The target was large ribosomal subunit protein uL23, from bacteria.

Target sequence: MKLANSAVILWPAFTEKSEKLRSEKNIYVFFVNQKATKKQIEKSVEELFGVKVESVKTVNTHPKLKRKGAHAGYRSRYKKAYVKLVKGEIIQGFEAA

Starting antibody Fv, numbered sequentially along each chain: VH: QVQLVQSGAEVKKPGSSVKVSCKASGGTSKVYLVSWVRQAPGQGLEYLGWIIPVFDMPKYNEKFKGRVTITADKSTSTAYMELSSLRSEDTAVYYCARLEIIPASAGKLPEYWGQGTMVTVSS VL: DVVMTQSPLSLPVTLGQPASISCRSSQSLLSSDGDILLYWFQQRPGQSPRRLIYKGSILASGVPDRFSGSGSGTDFTLKISRVEAEDVGVYYCMQYFEFPPTFGQGTKLEIK

The two are predicted to dock like this:
């Protein structure tokens, strides 16, 4: 499946848990298109931020919170990606946000 | 070298809205954060919110109870802050600031500030 | 919101002498990874603010090394080892431990 970079990475996570992963393990958490492959995510992060990616893990968001209405499917249009950067690679600026 | 140019001063009546623009020139980073901060006359600084334009995802200081809207137009490299239901206490200089989000190997974190936009709310 | 309290609010200083500005937060700004989420800004007369110090002690680009930041927990200090005429302005501390970021009231540094 082909996706433009802006359609692959939707937004970064800004939770206390995601900040801890970033600082302790050099893992950056993004919400990504449900259809995005790990290779698409890797390429998009590398192109957007100018860094090298070591690995990508993805986790689908649980649909439980999205079942309150007839349109529960719209709330499942993204998943979480855990993007580990190559040792020594750091994206700076998120902590100043 | 990035420069931020804000729209000109405005005089507004209570209950109206103002939209301040912040246009960047010379920027090359794909990912950057634009913040909005205000300063009432003779007072300190107060944070309104931010946007990361590539993700079209703003975040707001809830003190303003939904009166603030922050948007961006990537094609013109311009961010906007709109404040509605204006009150006299909203009289302030409004600043935009841009923080480039770059790899650490590219050097120190570049940060730029607009010149400020005076908004006066009076009857 | 985290409350930031600066002292003094007005700081007249003789040229060439040291200056010290204190900032206190209503809660600890020490993150779980050991970062101090405290920042210092300078606003010269008639100018926009600029960031001087990141994370309690790291100088921003272009900031002279006569500026230094220190402190931990809830008590922080900005020091200028020898005040120069260009240092006149208002200095703000800011926390970014939790959203929204909040500023101290400011300290006006002036030459006496």
């Amino acid at each position: 499946m082909k996706l433009a970079n802006s359609a692959v990475i939707l937004w970064p996570a800004f939770t206390e848990k995601s900040e801890k992963l970033r600082s302790e393990k050099n893992i950056y958490v993004f919400f990504v298109n449900q259809k995005a492959t790990k290779k698409q995510i890797e390429k998009s992060v590398e192109e957007l931020f100018g860094v090298k990616v070591e690995s990508v893990k993805t986790v689908n968001t649980h649909p439980k919170l999205k079942r309150k209405g007839a349109h529960a499917g719209y709330r499942s249009r993204y998943k979480k990606a855990y993007v580990k950067l190559v040792k020594g690679e750091i994206i700076q600026g998120f902590e100043a946000a | 070298q990035v420069q931020l140019v804000q729209s000109g001063a405005e005089v507004k009546k209570p209950g109206s809205s103002v939209k301040v623009s912040c246009k960047a020139s010379g920027g090359t980073s794909k990912v950057y954060l634009v913040s909005w901060v205000r300063q009432a006359p003779g007072q300190g600084l107060e944070y309104l919110g931010w946007i990361i334009p590539v993700f079209d995802m703003p975040k707001y200081n809830e003190k303003f109870k939904g009166r603030v809207t922050i948007t961006a137009d990537k094609s013109t490299s311009t961010a906007y802050m709109e404040l509605s239901s204006l009150r006299s206490e909203d009289t302030a200089v409004y600043y935009c600031a841009r923080l480039e989000i770059i790899p650490a190997s590219a050097g120190k974190l570049p940060e730029y500030w607009g010149q400020g936009t005076m908004v006066t709310v009076s009857s | 919101d985290v409350v930031m309290t600066q002292s003094p609010l007005s700081l007249p200083v003789t040229l060439g002498q040291p200056a010290s500005i204190s900032c206190r937060s209503s809660q600890s700004l020490l993150s779980s990874d050991g970062d101090i989420l405290l920042y210092w800004f300078q606003q010269r007369p008639g100018q926009s603010p600029r960031r001087l110090i990141y994370k309690g002690s790291i100088l921003a680009s272009g900031v002279p090394d006569r500026f230094s930041g220190s402190g931990s927990g809830t008590d922080f200090t900005l020091k200028i080892s020898r005040v120069e005429a260009e240092d006149v302005g208002v200095y703000y501390c800011m926390q970014y431990f939790e959203f929204p970021p909040t500023f101290g009231q400011g300290t006006k540094l002036e030459i006496k």

All structures and binding outcomes here are computed predictions, with no experiment behind them.

Round 1 tried heavy P103T, which gave a far poorer predicted binder than the starting design. The proline, in CDR-H3, had only grazed target Phe49 to Val51 and Ile90 to Gln92, yet the threonine variant could not be placed reliably. Proline restricts the backbone, so it may have been holding the loop in shape.

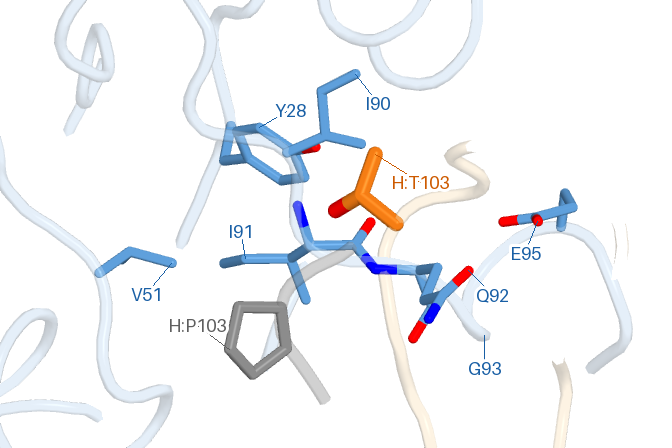
Heavy P103T overlaid on the earlier pose near target Ile90 to Gly93, with the old side chain gray, the new one orange and target residues blue. In every panel, a dashed line is a polar contact in that particular model; the text follows the consensus of the predictions, so the two can differ.

In round 2, heavy V31M made a poorer predicted binder. The CDR-H1 valine had rested against target Leu48 and Phe49. Methionine is also hydrophobic, but no dependable complex emerged, so the contacts left this loss unexplained.

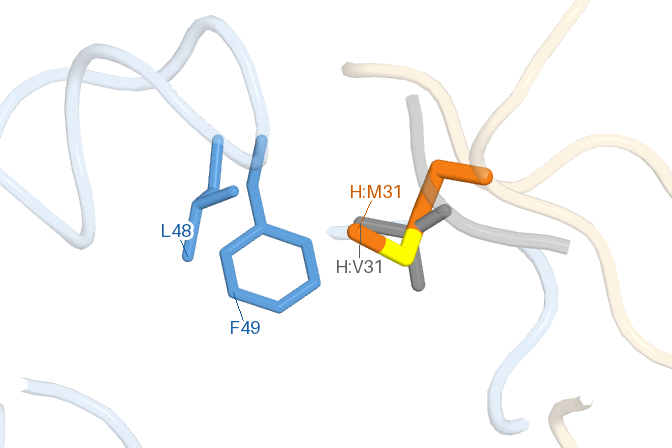
Heavy V31M beside target Leu48 and Phe49.

Round 3 combined heavy F55R + I102M + P103Y, and the result was a much poorer predicted binder. Heavy Phe55 in CDR-H2 had covered a hydrophobic patch formed by target Ile9, Leu10, Trp11, Pro12 and Phe49, while heavy Ile102 had shared a backbone hydrogen bond with target Gln92. Putting a charge on that patch and losing the proline were both plausible causes, though the new pose was too uncertain to tell.

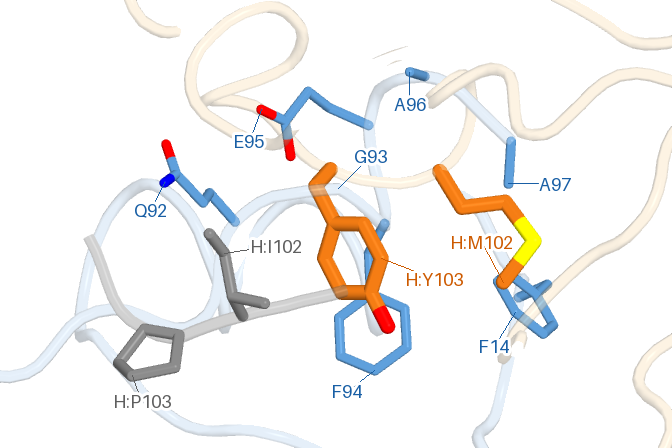
Heavy P103Y + I102M overlaid on the earlier pose, with target Phe14 and Gln92 to Ala97.

Heavy V31L + V54E + I102N, in round 4, produced a far poorer predicted binder with no trustworthy placement. Both valines had been near target Leu48, although heavy Val54 only brushed it. Glutamate may have suited that nonpolar neighbour badly, but its effect could not be separated from the others.

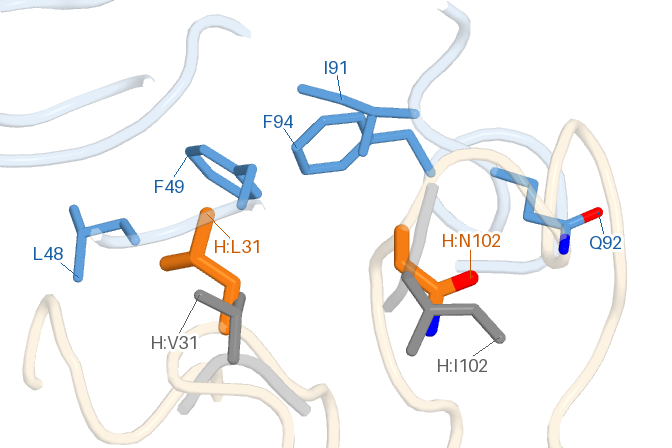
Heavy I102N + V31L on the earlier pose, near target Leu48, Phe49 and Gln92.

Round 5 brought heavy K30R + F55A + I102R + G107L, a far poorer predicted binder whose pose was unresolved. Heavy Lys30 had leaned on target Leu48, and the backbones of heavy Ile102 and Gly107 had hydrogen-bonded to target Gln92. Alanine removed the ring that covered the hydrophobic patch, and replacing the flexible glycine might also have strained CDR-H3.

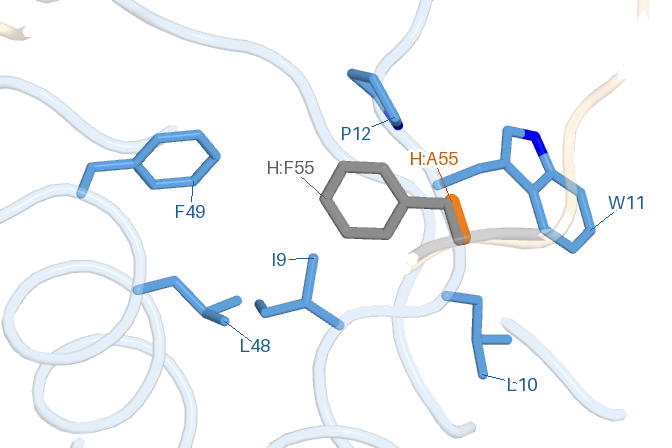
Heavy F55A on the earlier pose, facing target Ile9 to Pro12 and Phe49.

With heavy F55E + M57F + I102H + light K55Y, round 6 yielded a much poorer predicted binder. Heavy Met57 had touched target Trp11, and light Lys55 had lain against target Glu95. No reliable pose was found. Placing an acid on the hydrophobic patch or removing a positive charge beside target Glu95 could each have contributed.

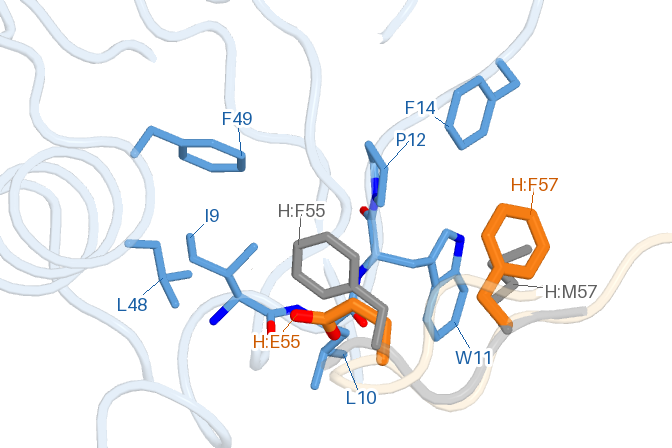
Heavy F55E + M57F on the earlier pose, with target Ile9 to Pro12 and Phe14.

Round 7 tried light Y96I, which was a far better predicted binder and replaced the starting design as the running best. The CDR-L3 tyrosine had contacted target Ala96 and Ala97, hydrogen-bonding to the latter's backbone. Isoleucine instead sat against target Glu95 and Ala96. Elsewhere, light Leu37 reached target Glu95, light Ser32 hydrogen-bonded to target Ser23, and heavy Phe55 met target Leu48. The smaller side chain perhaps let this particular design settle more closely.

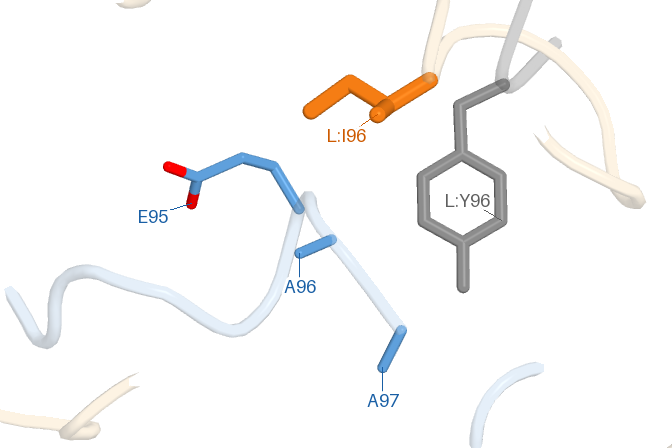
Light Y96I beside target Glu95, Ala96 and Ala97.

Built on that design, round 8's heavy L33Y + L99V + light Y39F + I96V was a poorer predicted binder. Heavy Leu33 had simply touched target Ala97, whereas tyrosine hydrogen-bonded to the backbones of target Gly93, Ala96 and Ala97. Light Phe39 met target Ala96, light Val96 shifted to target Ala97, and heavy Val99 made little contact. However, heavy Phe55 lost target Leu48 and light Ser32 lost its hydrogen bond, so local gains may have cost fit elsewhere.

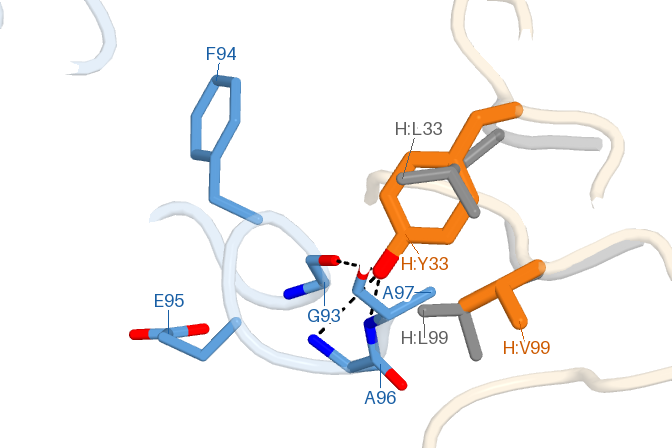
Heavy L33Y + L99V alongside target Gly93 to Ala97.

Light S32G in round 9 was about as good a predicted binder as the running best, and was not kept. The CDR-L1 serine's hydrogen bond to target Ser23 gave way to faint contact with target Ser23 and Glu24, suggesting that the hydroxyl had contributed little.

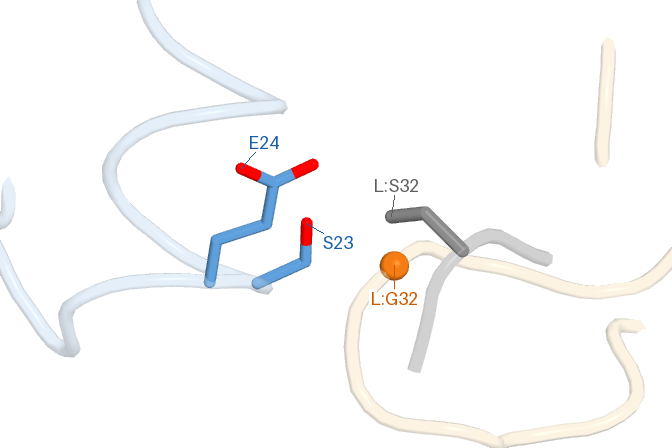
Light S32G next to target Ser23 and Glu24.

Round 10 tested heavy E100T and returned a far poorer predicted binder. The glutamate had scarcely reached target Gln92, so direct contacts did not explain why the variant lacked a convincing pose. It may have supported the shape of CDR-H3.

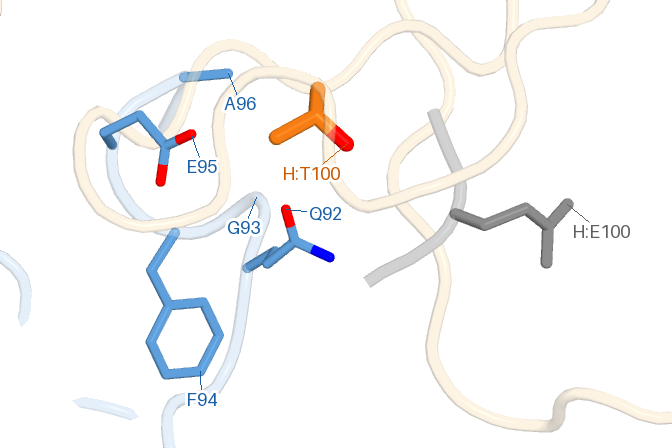
Heavy E100T on the earlier pose, near target Gln92 to Ala96.

In round 11, heavy V54Y + M57Q + light S32G gave a better predicted binder, which became the running best. Heavy Tyr54 lay against target Leu48, which the shorter valine had only skimmed. Heavy Met57 had been contacting target Pro12 and Phe14, while glutamine touched target Trp11 and Phe14 and hydrogen-bonded to the Pro12 backbone. Light Gly32 made little contact, but neighbouring light Asp33 gained a backbone hydrogen bond with target Ser23. Since light S32G alone had been neutral, the heavy pair probably mattered more, though neither change was isolated.

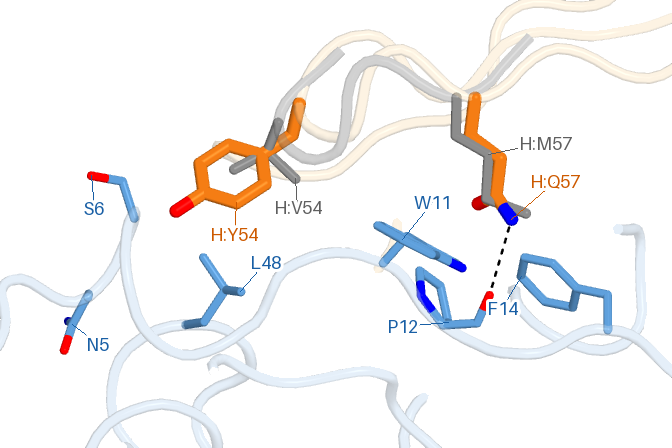
Heavy M57Q + V54Y with target Trp11, Pro12, Phe14 and Leu48.

Round 12 introduced heavy I101L + light D33Y + L37E + Y54G, making a much poorer predicted binder. Heavy Leu101 kept the isoleucine's contacts with target Phe49, Gly93 and Phe94. Light Tyr33 lacked the backbone hydrogen bond to target Ser23, light Gly54 lost a faint contact with target Gln92, and light Glu37 hardly reached target Glu95, where leucine had sat. Repulsion between those glutamates was one possible cause.

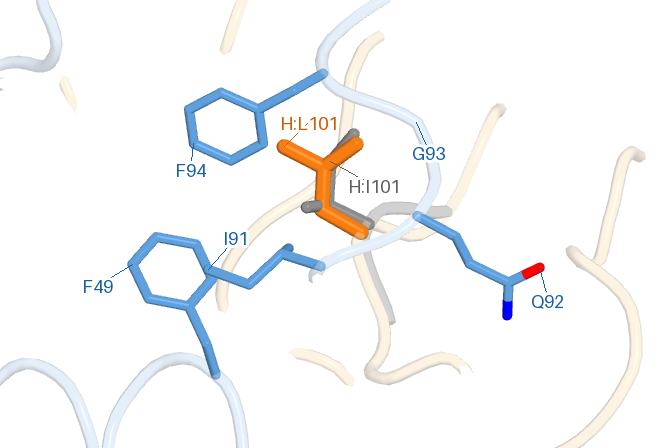
Heavy I101L among target Phe49, Gly93 and Phe94.

Light I96Y restored the original residue in round 13 and gave a far poorer predicted binder. Tyrosine kept the contact with target Ala96 but not Glu95, and heavy Leu99 came away from target Gly93. In this setting, isoleucine again seemed to fit the target's C-terminal end better.

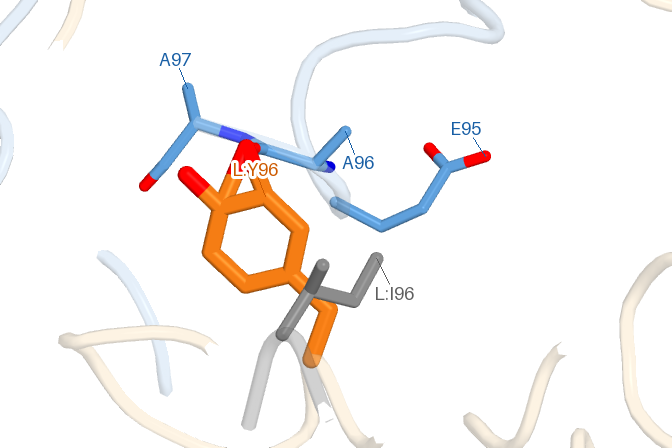
Light I96Y beside target Glu95 to Ala97.

Round 14's framework change, light Y54W, made a far poorer predicted binder. Tyrosine had brushed target Gln92, while tryptophan brushed target Glu95. Heavy Gln57 and light Asp33 lost their hydrogen bonds to the target backbone, and light Leu37 lost target Glu95, so the larger ring may have shifted the whole pose.

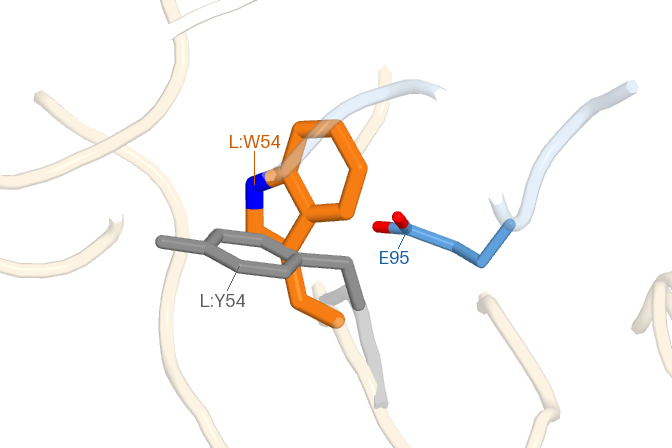
Light Y54W near target Glu95, with the old binder overlaid on the new pose.

Round 15 combined heavy V31M + P58T + light I96Y + P101H, a better predicted binder that became the running best. Heavy Met31 kept the valine's contacts with target Leu48 and Phe49, and light Tyr96 now held both target Glu95 and Ala96. Light His101 just reached target Ala96 and Ala97, unlike the proline. Heavy Thr58 stayed off the target, but adjacent heavy Gln57 settled against target Pro12. Heavy V31M and light I96Y had each hurt alone, so the proline replacements may have helped the loops accommodate them.

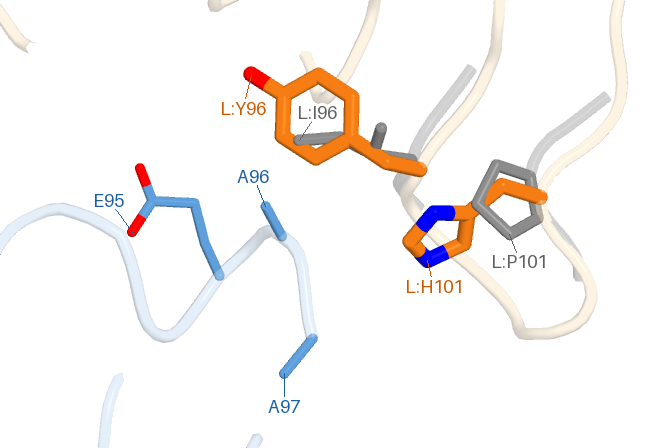
Light I96Y + P101H beside target Glu95 to Ala97.

Heavy L33Y + W50Y + F55Y, in round 16, was a far poorer predicted binder without a credible pose. Heavy Leu33 and Trp50 had both touched target Ala97, with Trp50 also against target Phe14. A hydroxyl at heavy position 55 may have been hard to bury on the hydrophobic patch, but any of these changes could have been responsible.

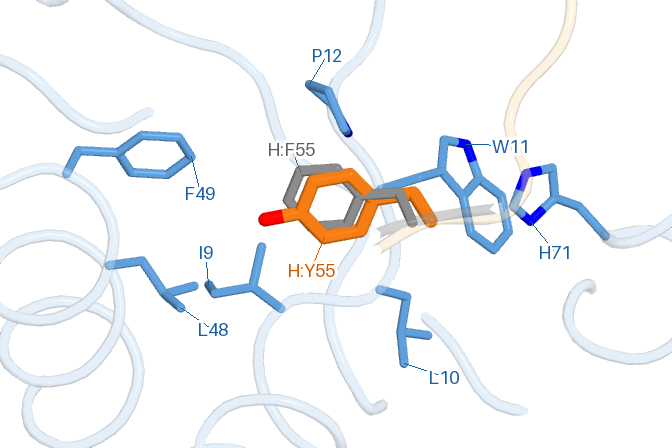
Heavy F55Y on the earlier pose, facing target Ile9 to Pro12 and Phe49.

The overall best came from round 15 and was a far better predicted binder than the start, with a confidently modelled interface. It carried heavy V31M + V54Y + M57Q + P58T + light S32G + P101H, with light position 96 back at tyrosine.

Final sequence: VH: QVQLVQSGAEVKKPGSSVKVSCKASGGTSKMYLVSWVRQAPGQGLEYLGWIIPYFDQTKYNEKFKGRVTITADKSTSTAYMELSSLRSEDTAVYYCARLEIIPASAGKLPEYWGQGTMVTVSS VL: DVVMTQSPLSLPVTLGQPASISCRSSQSLLSGDGDILLYWFQQRPGQSPRRLIYKGSILASGVPDRFSGSGSGTDFTLKISRVEAEDVGVYYCMQYFEFPHTFGQGTKLEIK

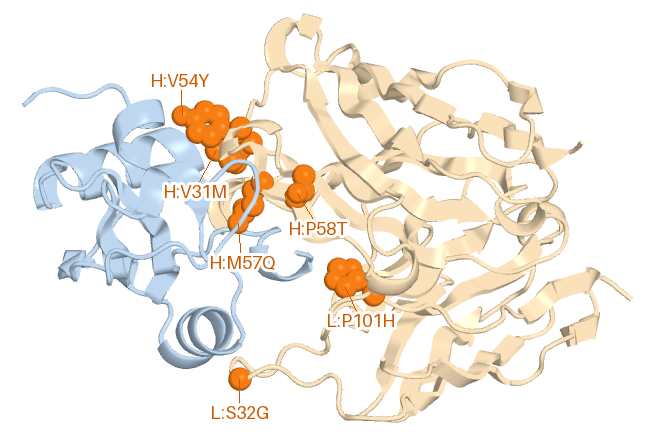
The final complex, with the target pale blue, the binder pale orange and side chains changed from the start as orange spheres.

Overall, the predictions favored hydrophobic cover for the target's nonpolar surface: heavy Phe55 over Ile9 to Pro12, heavy Met31 and Tyr54 at Leu48, heavy Ile101 at Phe49 and Phe94, and heavy Trp50 and Ile52 at Phe14. The favored polar contacts relied largely on backbone atoms, linking heavy Gln57 to target Pro12, CDR-H3 to target Ile90 and Gln92, and CDR-L1 to target Ser23. Near the target's C-terminus, they favored light Leu37 against Glu95 and a side chain at light position 96 that reached both Glu95 and Ala96, either isoleucine or tyrosine depending on the surrounding changes.

They disfavored threonine in place of heavy Glu100 or Pro103 and tryptophan in place of light Tyr54, however little those residues touched the target. Every design that replaced heavy Phe55 or Ile102, or put an acid at light position 37, was also a far poorer predicted binder, although those changes were only tried in combination.